The target is a bacterial abasic site processing protein.

Target sequence: MCGRYASSKGADELIEYFEATLEAPSAVSPAASPAASSPNLAPSWNVAPTAQIYAILDPARLLTTARWGLVPSWAKSLDFAAKTINARVETVADKPSFRSAFKSRRAIIPADGYYEWYTASGPVSRKQPFYICARDRSPLAMAGLYEWWVPSDGGAPVLTATVLTRDATPQIAEIHDRMPLMLPRAAWSEWLGGKLSSVGELLSISETLQELDAYPVSSAVNSSRENRSSLIDPVPLELEQVLW

Starting nanobody (both chains are numbered sequentially): QVQLVESGGGLVQAGDSLRLSCAASGRSSLILTMAWFRQAPGKEREFVAAIYFVGGSTYYADSVRGRFTISKDNAKNTVNLRMNSLKSEDTAIYYCAAALSLNLNGVYSEDAYAYWGQGTQVTVSS

Co-folded model of the target and the binder:
């Protein structure tokens, strides 16, 4: 499960990098204008499920925010989100929770980088968090899906999103057996427009990923209450130093 | 701030074996990948082998696969390259390199490694 990431870049930087906009065109407007207020998420080095996250949607590559954990329109409550933090690309077209969104509600979920927990061999099972990011520190483009959920009690609609995952590539499998489905820049328009639908095509495209680095970080990231830039600072891999 | 020192180079005959070592010092506790590169006279420096310090996976250039073995010494902060069945085309300066990350999707590239040793000469005569 890919369930934690860093998102410290502001909307202006994400707009520039993704060539995104702040407002979708309305039916009565010939062109979108930026909203008077842009999406305004505080920087986080520890984004966790249920948080508000940035999402980039078609048309117009709208930069907006969504609640992490996709809630299908037929679900009775937001509690469904606990099961939908990720969508496995290998089955997404067939799963009731995701198949409708996979057809027509595609997103890009930007991230500075993401965390995965390495299970170390040793006398006790310990998990070492690793931070995984682009070597050049450019944002990651994680494939996502979105869905509007309307509360039955008359509350405001909630935009919800999930992050697609795939089987890890051999190098990433050193740390964890799953990874986010990442999109190279050349694939963003086709993905957002609904064109990339076969599993083989999506896996092949994601293998042209930007070069990635992975390194251990402090277990302070384990607590979702922690939010500070030092969470992505490298630490020594301490798992076998006692034996030296 | 990381220093790498190669040793074990020398003159050998074709078919012989040789073992190179690379000792890391300084702030070496953050190293997660070490690699060997080589540069033959008049050629570009090329990848030889790498090892991840997490999981222990190894990577080899096709020209050395099956003949060379990279390993990490658990008792020391060193990485070794055992070179068997040496050929004259293995003649080169061999460089040790290190990165402070697992170089996912880039383990073969020189620019993935921030720290480099001075090199050790390996000469294989016929």
């Amino acid at each position: 499960m890919c369930g934690r990431y860093a998102s410290s870049k502001g909307a202006d930087e994400l707009i520039e990098y993704f060539e995104a906009t702040l407002e979708a065109p309305s039916a009565v407007s010939p062109a979108a204008s930026p909203a008077a207020s842009s999406p305004n998420l505080a920087p986080s080095w520890n984004v966790a499920p249920t948080a508000q996250i940035y999402a980039i949607l078609d048309p117009a590559r709208l930069l907006t925010t969504a609640r992490w954990g996709l809630v299908p329109s037929w679900a009775k409550s937001l509690d469904f989100a606990a099961k939908t933090i990720n969508a496995r690309v290998e089955t997404v077209a067939d799963k009731p929770s995701f198949r409708s969104a996979f057809k027509s509600r595609r997103a890009i979920i930007p991230a500075d980088g993401y965390y995965e927990w390495y299970t170390a061999s040793g006398p006790v099972s310990r998990k070492q968090p690793f931070y995984i990011c682009a070597r050049d520190r450019s944002p990651l483009a994680m494939a996502g899906l979105y869905e509007w959920w309307v509360p039955s009690d008359g509350g405001a609609p909630v935009l919800t999103a999930t992050v697609l995952t795939r089987d890890a590539t051999p190098q990433i499998a050193e740390i964890h057996d799953r990874m986010p489905l990442m999109l190279p820049r050349a694939a963003w328009s086709e993905w957002l427009g609904g064109k990339l639908s076969s599993v083989g095509e999506l896996l092949s495209i994601s293998e042209t990923l930007q070069e990635l680095d992975a390194y251990p970080v402090s277990s302070a990231v384990n607590s979702s209450r922690e939010n500070r830039s030092s969470l992505i600072d490298p630490v020594p891999l301490e798992l076998e130093q006692v034996l030296w | 701030q990381v220093q790498l020192v190669e040793s074990g180079g020398g003159l050998v005959q074709a078919g012989d074996s040789l073992r190179l070592s690379c000792a890391a010092s300084g702030r070496s506790s953050l190293i997660l990948t070490m690699a060997w590169f080589r540069q033959a006279p008049g050629k570009e420096r090329e990848f030889v082998a790498a090892i991840y310090f997490v999981g222990g996976s190894t990577y080899y250039a096709d020209s050395v696969r099956g003949r060379f073995t990279i390993s990490k010494d658990n008792a020391k902060n060193t990485v070794n390259l055992r070179m068997n069945s040496l050929k004259s085309e293995d003649t080169a300066i061999y460089y040790c390199a290190a990165a402070l990350s697992l170089n996912l999707n880039g383990v073969y590239s020189e620019d993935a490694y921030a720290y480099w040793g001075q090199g050790t000469q390996v000469t294989v005569s016929s």

All structures here, and all verdicts on whether binding rises, falls or holds, are computed rather than measured.

## Variant 1

The starting nanobody is the first template. In its CDR2, F53 grazes the target's L237 and Y59 rests on the target's Q171. What do F53L and Y59L do together?

Result: The modelled interface deteriorates sharply, and the template stays. The nanobody has no reliably predicted placement, so contacts cannot show which lost aromatic ring matters.

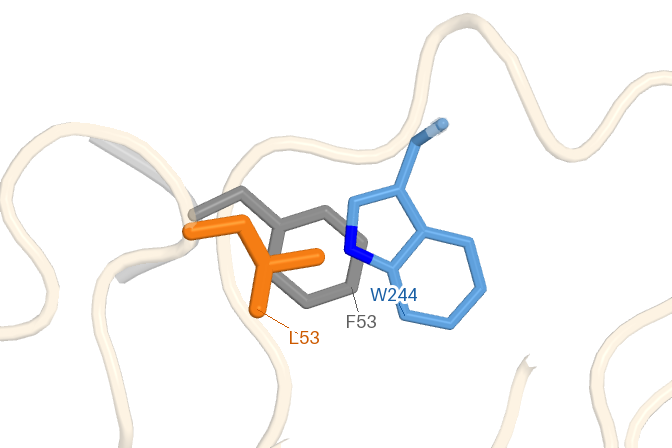
F53L near the target's W244, with the old side chain gray, the new one orange and target residues blue. The close-ups each come from a single predicted structure, whose polar contacts are dashed; the description keeps to bonds found in a majority of the models.

## Variant 2

S109, in the binder's CDR3, only brushes the target's E211. How does S109K fare?

Result: This edit is predicted to strengthen binding and joins the template. K109 lies against E211 and forms a salt bridge with it. A long, positive side chain probably suits an acid that serine hardly reaches, and the gain comes even though the binder's Y59 loses contact with the target's Q171.

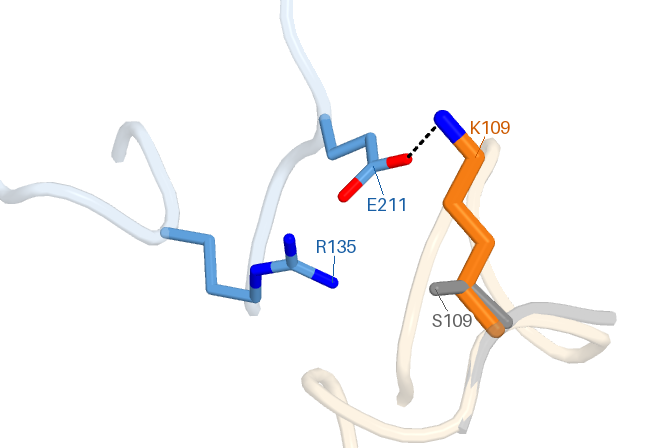
S109K with the target's R135 and E211.

## Variant 3

In CDR2, V54 sits against the target's Y118 and F130, while G55 lightly touches the target's Y118 and E174. What follows from V54L with G55R?

Result: The modelled interface improves greatly, and both edits are carried forward. L54 keeps the aromatic contacts and also reaches the target's L237. R55 lies along Y118 and E174 and hydrogen bonds to the E174 backbone. The binder's Y52, Y59 and N105 all gain contacts with the target's Q171. Fuller hydrophobic packing and a positive group near an acid may both help, but their shares cannot be separated.

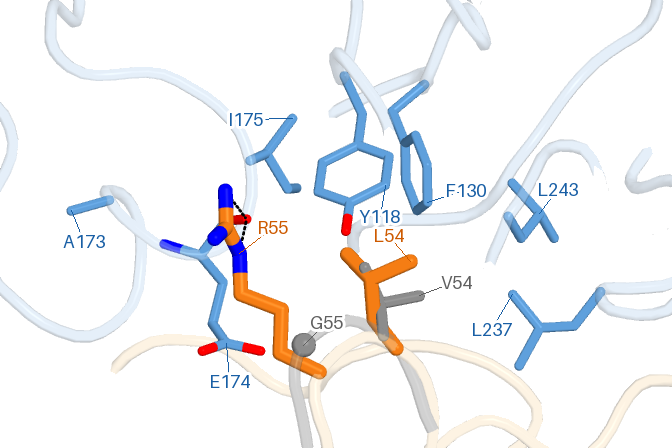
V54L and G55R with target residues including Y118, F130, E174 and L237.

## Variant 4

The binder's Y59 rests on the target's Q171. In CDR3, L102 touches the target's I175 and pairs with the backbone of its A214, while G106 grazes its Q171 and E211. What happens with Y59F, L102Y and G106T?

Result: The variant is predicted to weaken binding greatly and is set aside. F59 has no lasting contact. Y102 keeps the backbone pairing but lies on the target's F130 and A214 instead of I175. T106 hydrogen bonds to the target's R135 and touches E211. The binder's Y52 and N105 lose their hydrogen bonds to Q171, and its A112 leaves R135. The extra bulk may unsettle CDR3, or the missing hydroxyl at 59 may matter.

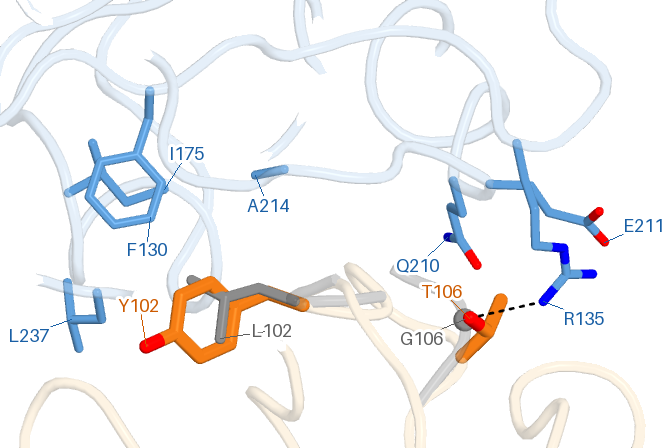
L102Y and G106T with target residues including F130, R135, I175, E211 and A214.

## Variant 5

The binder's F53 skims the target's L237 and W244. L54 sits against the target's Y118, F130 and L237, and R55 engages its Y118 and E174. How do F53Y, L54W and R55H affect the complex?

Result: A large deterioration of the modelled interface leaves the template in place. Y53 stays marginal, W54 keeps leucine's partners and bonds to the E174 backbone, and H55 touches Y118 and bonds to E174. The binder's Y59 trades the target's Q171 for a bond to E174, while its Y52 and S57 lose their hydrogen bonds. Bulkier rings may rearrange CDR2, and histidine lacks arginine's dependable charge.

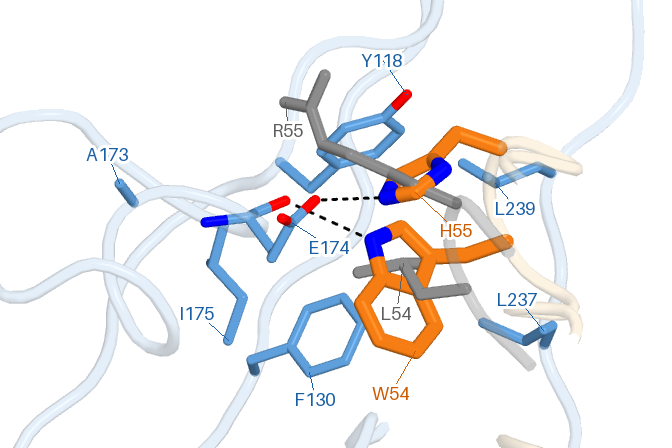
L54W and R55H with target residues including Y118, F130, E174 and L237.

## Variant 6

In CDR1, L30 lies on the target's V235 and P236, and L32 on its Y215, P216 and L237. In CDR3, N103 brushes the target's Q171, L212 and D213. What is the effect of L30Y, L32Q and N103L?

Result: The modelled interface improves, and all three edits enter the template. Y30 spans the target's P234, V235 and P236, Q32 retains only P216, and L103 remains peripheral. Aromatic rings stack well on proline, so Y30 is a plausible contributor, though its effect is not isolated.

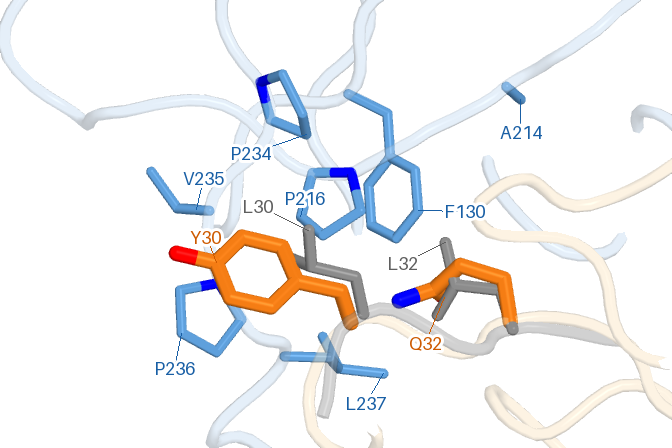
L30Y and L32Q with target residues including P216, P234, V235 and P236.

## Variant 7

The binder's S29 grazes the target's P236 and L237, F53 has no lasting contact, and L100 skims the target's Y215. What comes of S29D, F53A and L100E?

Result: Predicted binding is about the same, so the template stays. D29 settles on P236, A53 meets the target's W244, and E100 remains marginal. The binder's Y52 loses its bond to the target's Q171, and its S101 loses a bond to the target's D213 and contact with Y215. Neither new acid finds a positive partner, which may explain the lack of gain.

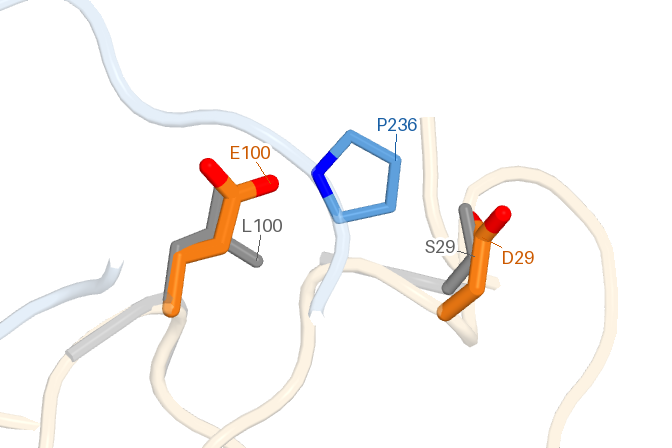
S29D and L100E with the target's P236.

## Variant 8

S29 lightly touches the target's P236 and L237, whereas the binder's F53 and A114 make no persistent contact. How does the combination of S29D, F53W and A114D perform?

Result: The modelled interface holds steady, and the edits are not adopted. D29 rests on P236, W53 hydrogen bonds to the target's E240, and D114 finds no partner. The binder's S101 again loses its D213 bond and Y215 contact on the target, so small gains and losses may cancel.

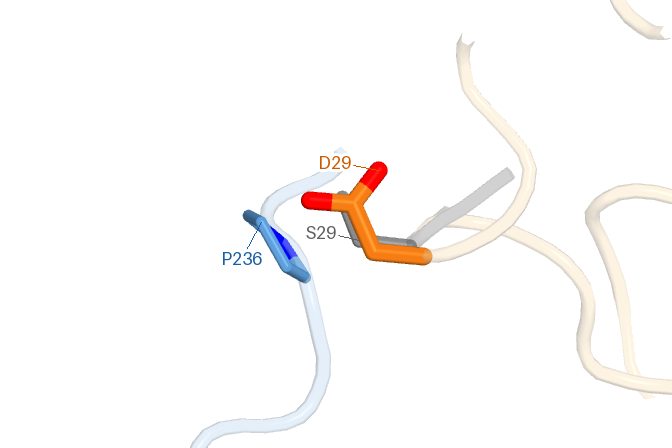
S29D with the target's P236.

## Variant 9

The binder's Y30 covers the target's P234 to P236. Y52 bonds to the target's Q171 and lies on its E174, and G106 grazes its R135, Q171 and E211. What do Y30N, Y52S and G106M bring?

Result: Together they are predicted to weaken binding severely, and they are dropped. N30 no longer reaches P234, S52 hardly touches the target, and M106 presses on R135 and E211. The binder's R55, Y59 and S101 also lose packing. Removing the tyrosine rings probably sacrifices useful surface, and, as in variant 4, a side chain at 106 may disturb a loop shape that glycine allows.

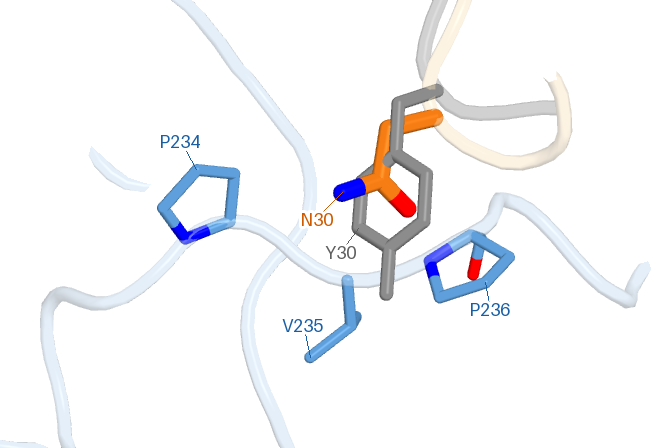
Y30N with the target's P234, V235 and P236.

## Variant 10

The binder's Y59 rests on the target's Q171, and L103 brushes its R135, Q171, L212 and D213. Where do Y59T and L103Y lead?

Result: The modelled interface deteriorates greatly, so the template is retained. T59 makes no lasting contact, and Y103 leans on R135. The binder's Y52 and N105 lose their bonds to Q171, and its L54 leaves the target's L237. Threonine may be too short to support the contacts around Q171, although Y103 could share responsibility.

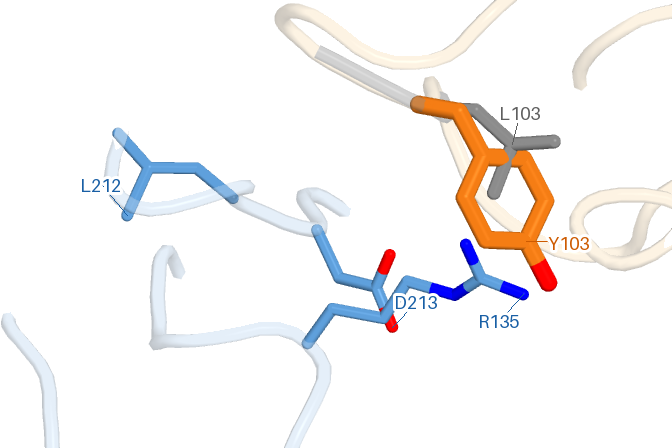
L103Y with the target's R135, L212 and D213.

## Variant 11

The binder's Y30 lies across the target's P234 to P236, Y59 meets its Q171, and L103 skims the surface around its D213. What about Y30F, Y59I and L103Q?

Result: This set is predicted to weaken binding and is not kept. F30 preserves tyrosine's contacts and Q103 gains a hydrogen bond to D213, but I59 has no stable partner, and the binder's Y52 and N105 again lose their Q171 bonds. Replacing Y59 is the common thread with variants 1, 4 and 10, making it the likeliest cause.

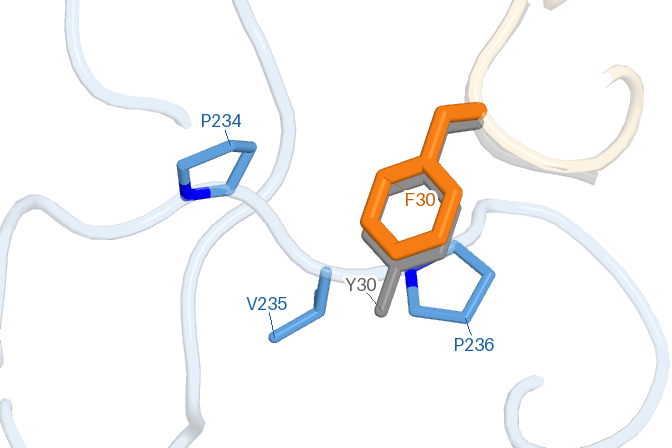
Y30F with the target's P234, V235 and P236.

## Variant 12

The binder's Q32 touches the target's P216. L104 nestles among the target's Q171, I172, L212 and A214 and pairs with the L212 backbone. How do Q32W and L104V compare with the template?

Result: Predicted binding is essentially unchanged, and neither edit is taken up. W32 adds the target's F130 and L237, while the binder's L54 loses L237. V104 gives up A214 but keeps the backbone bond. Packing gained in one place may offset packing lost in another.

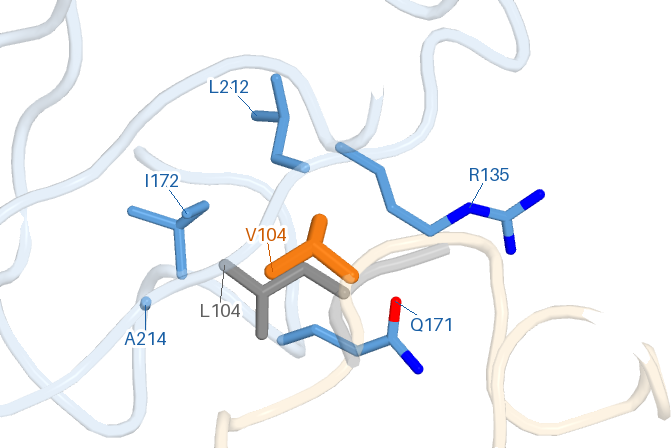
L104V with target residues including Q171, I172, L212 and A214.

## Variant 13

The binder's S29 grazes the target's P236 and L237, and L100 grazes its Y215. What do S29L and L100S do?

Result: The modelled interface stays level, as does the template. Both new residues make the same faint contacts as the old ones, suggesting that greasy or polar character matters little at these edge positions.

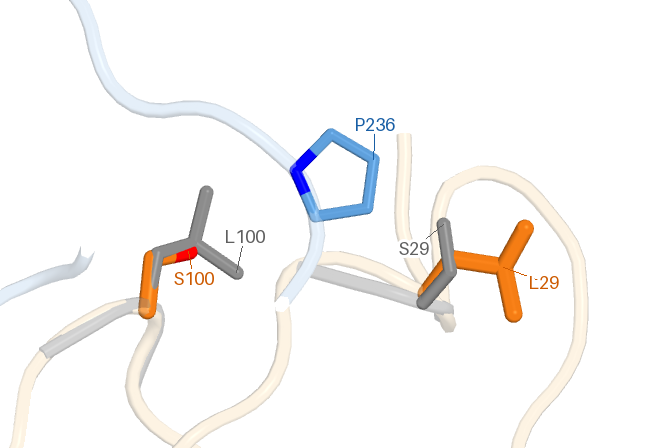
S29L and L100S with the target's P236.

## Variant 14

F53, in the binder's CDR2, has no persistent target contact. What does F53I do alone?

Result: Predicted binding is preserved, and the template stands. I53 also has no lasting contact, so the ring appears dispensable here. The bond from the binder's Y52 to the target's Q171 disappears without evident cost, so its loss alone is unlikely to explain earlier declines.

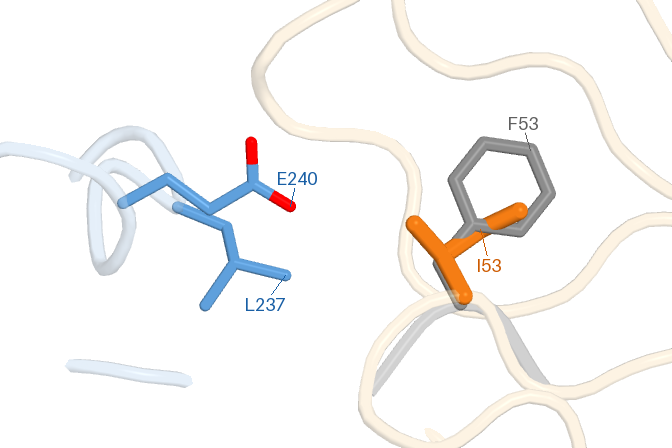
F53I with the target's L237 and E240.

## What the predictions favor

The best design is variant 6, which carries L30Y, L32Q, V54L, G55R, N103L and S109K and is predicted to bind far more strongly than the starting nanobody.

Final sequence: QVQLVESGGGLVQAGDSLRLSCAASGRSSYIQTMAWFRQAPGKEREFVAAIYFLRGSTYYADSVRGRFTISKDNAKNTVNLRMNSLKSEDTAIYYCAAALSLLLNGVYKEDAYAYWGQGTQVTVSS

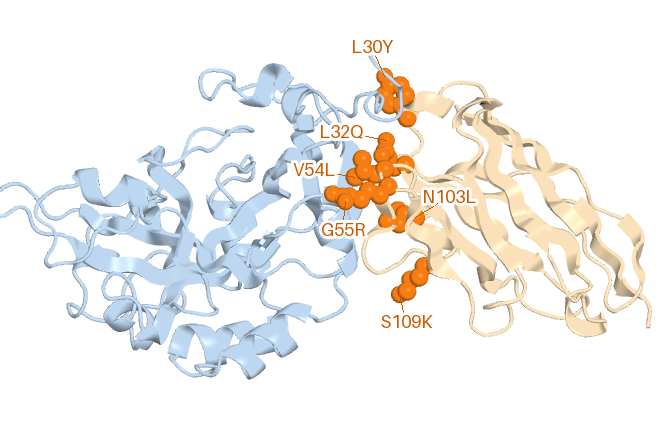
The final complex, with the target pale blue, the binder pale orange and side chains that differ from the start as orange spheres.

In the confidently modelled final interface, the binder's L102 and L104 pair with the backbone of the target's A214 and L212, and their hydrophobic side chains cover its I175 and I172. The predictions favor adding a long, positive side chain at binder position 109, facing the target's E211, the only gain traced to a single edit.

Grouped edits also favor leucine at binder position 54 against the target's Y118, F130 and L237, arginine at 55 beside its E174, and an aromatic ring at 30 over its P234 to P236. Tyrosines at binder positions 52 and 59, near the target's Q171, and glycine at 106 appear worth keeping. Binder positions 29, 53 and 100 tolerate varied side chains without predicted gain.

The predictions argue against replacing the binder's Y59 and, more tentatively, against larger rings at its positions 54, 102 and 103 or histidine at 55. Each appears only in variants with weaker predicted binding, though always alongside other edits.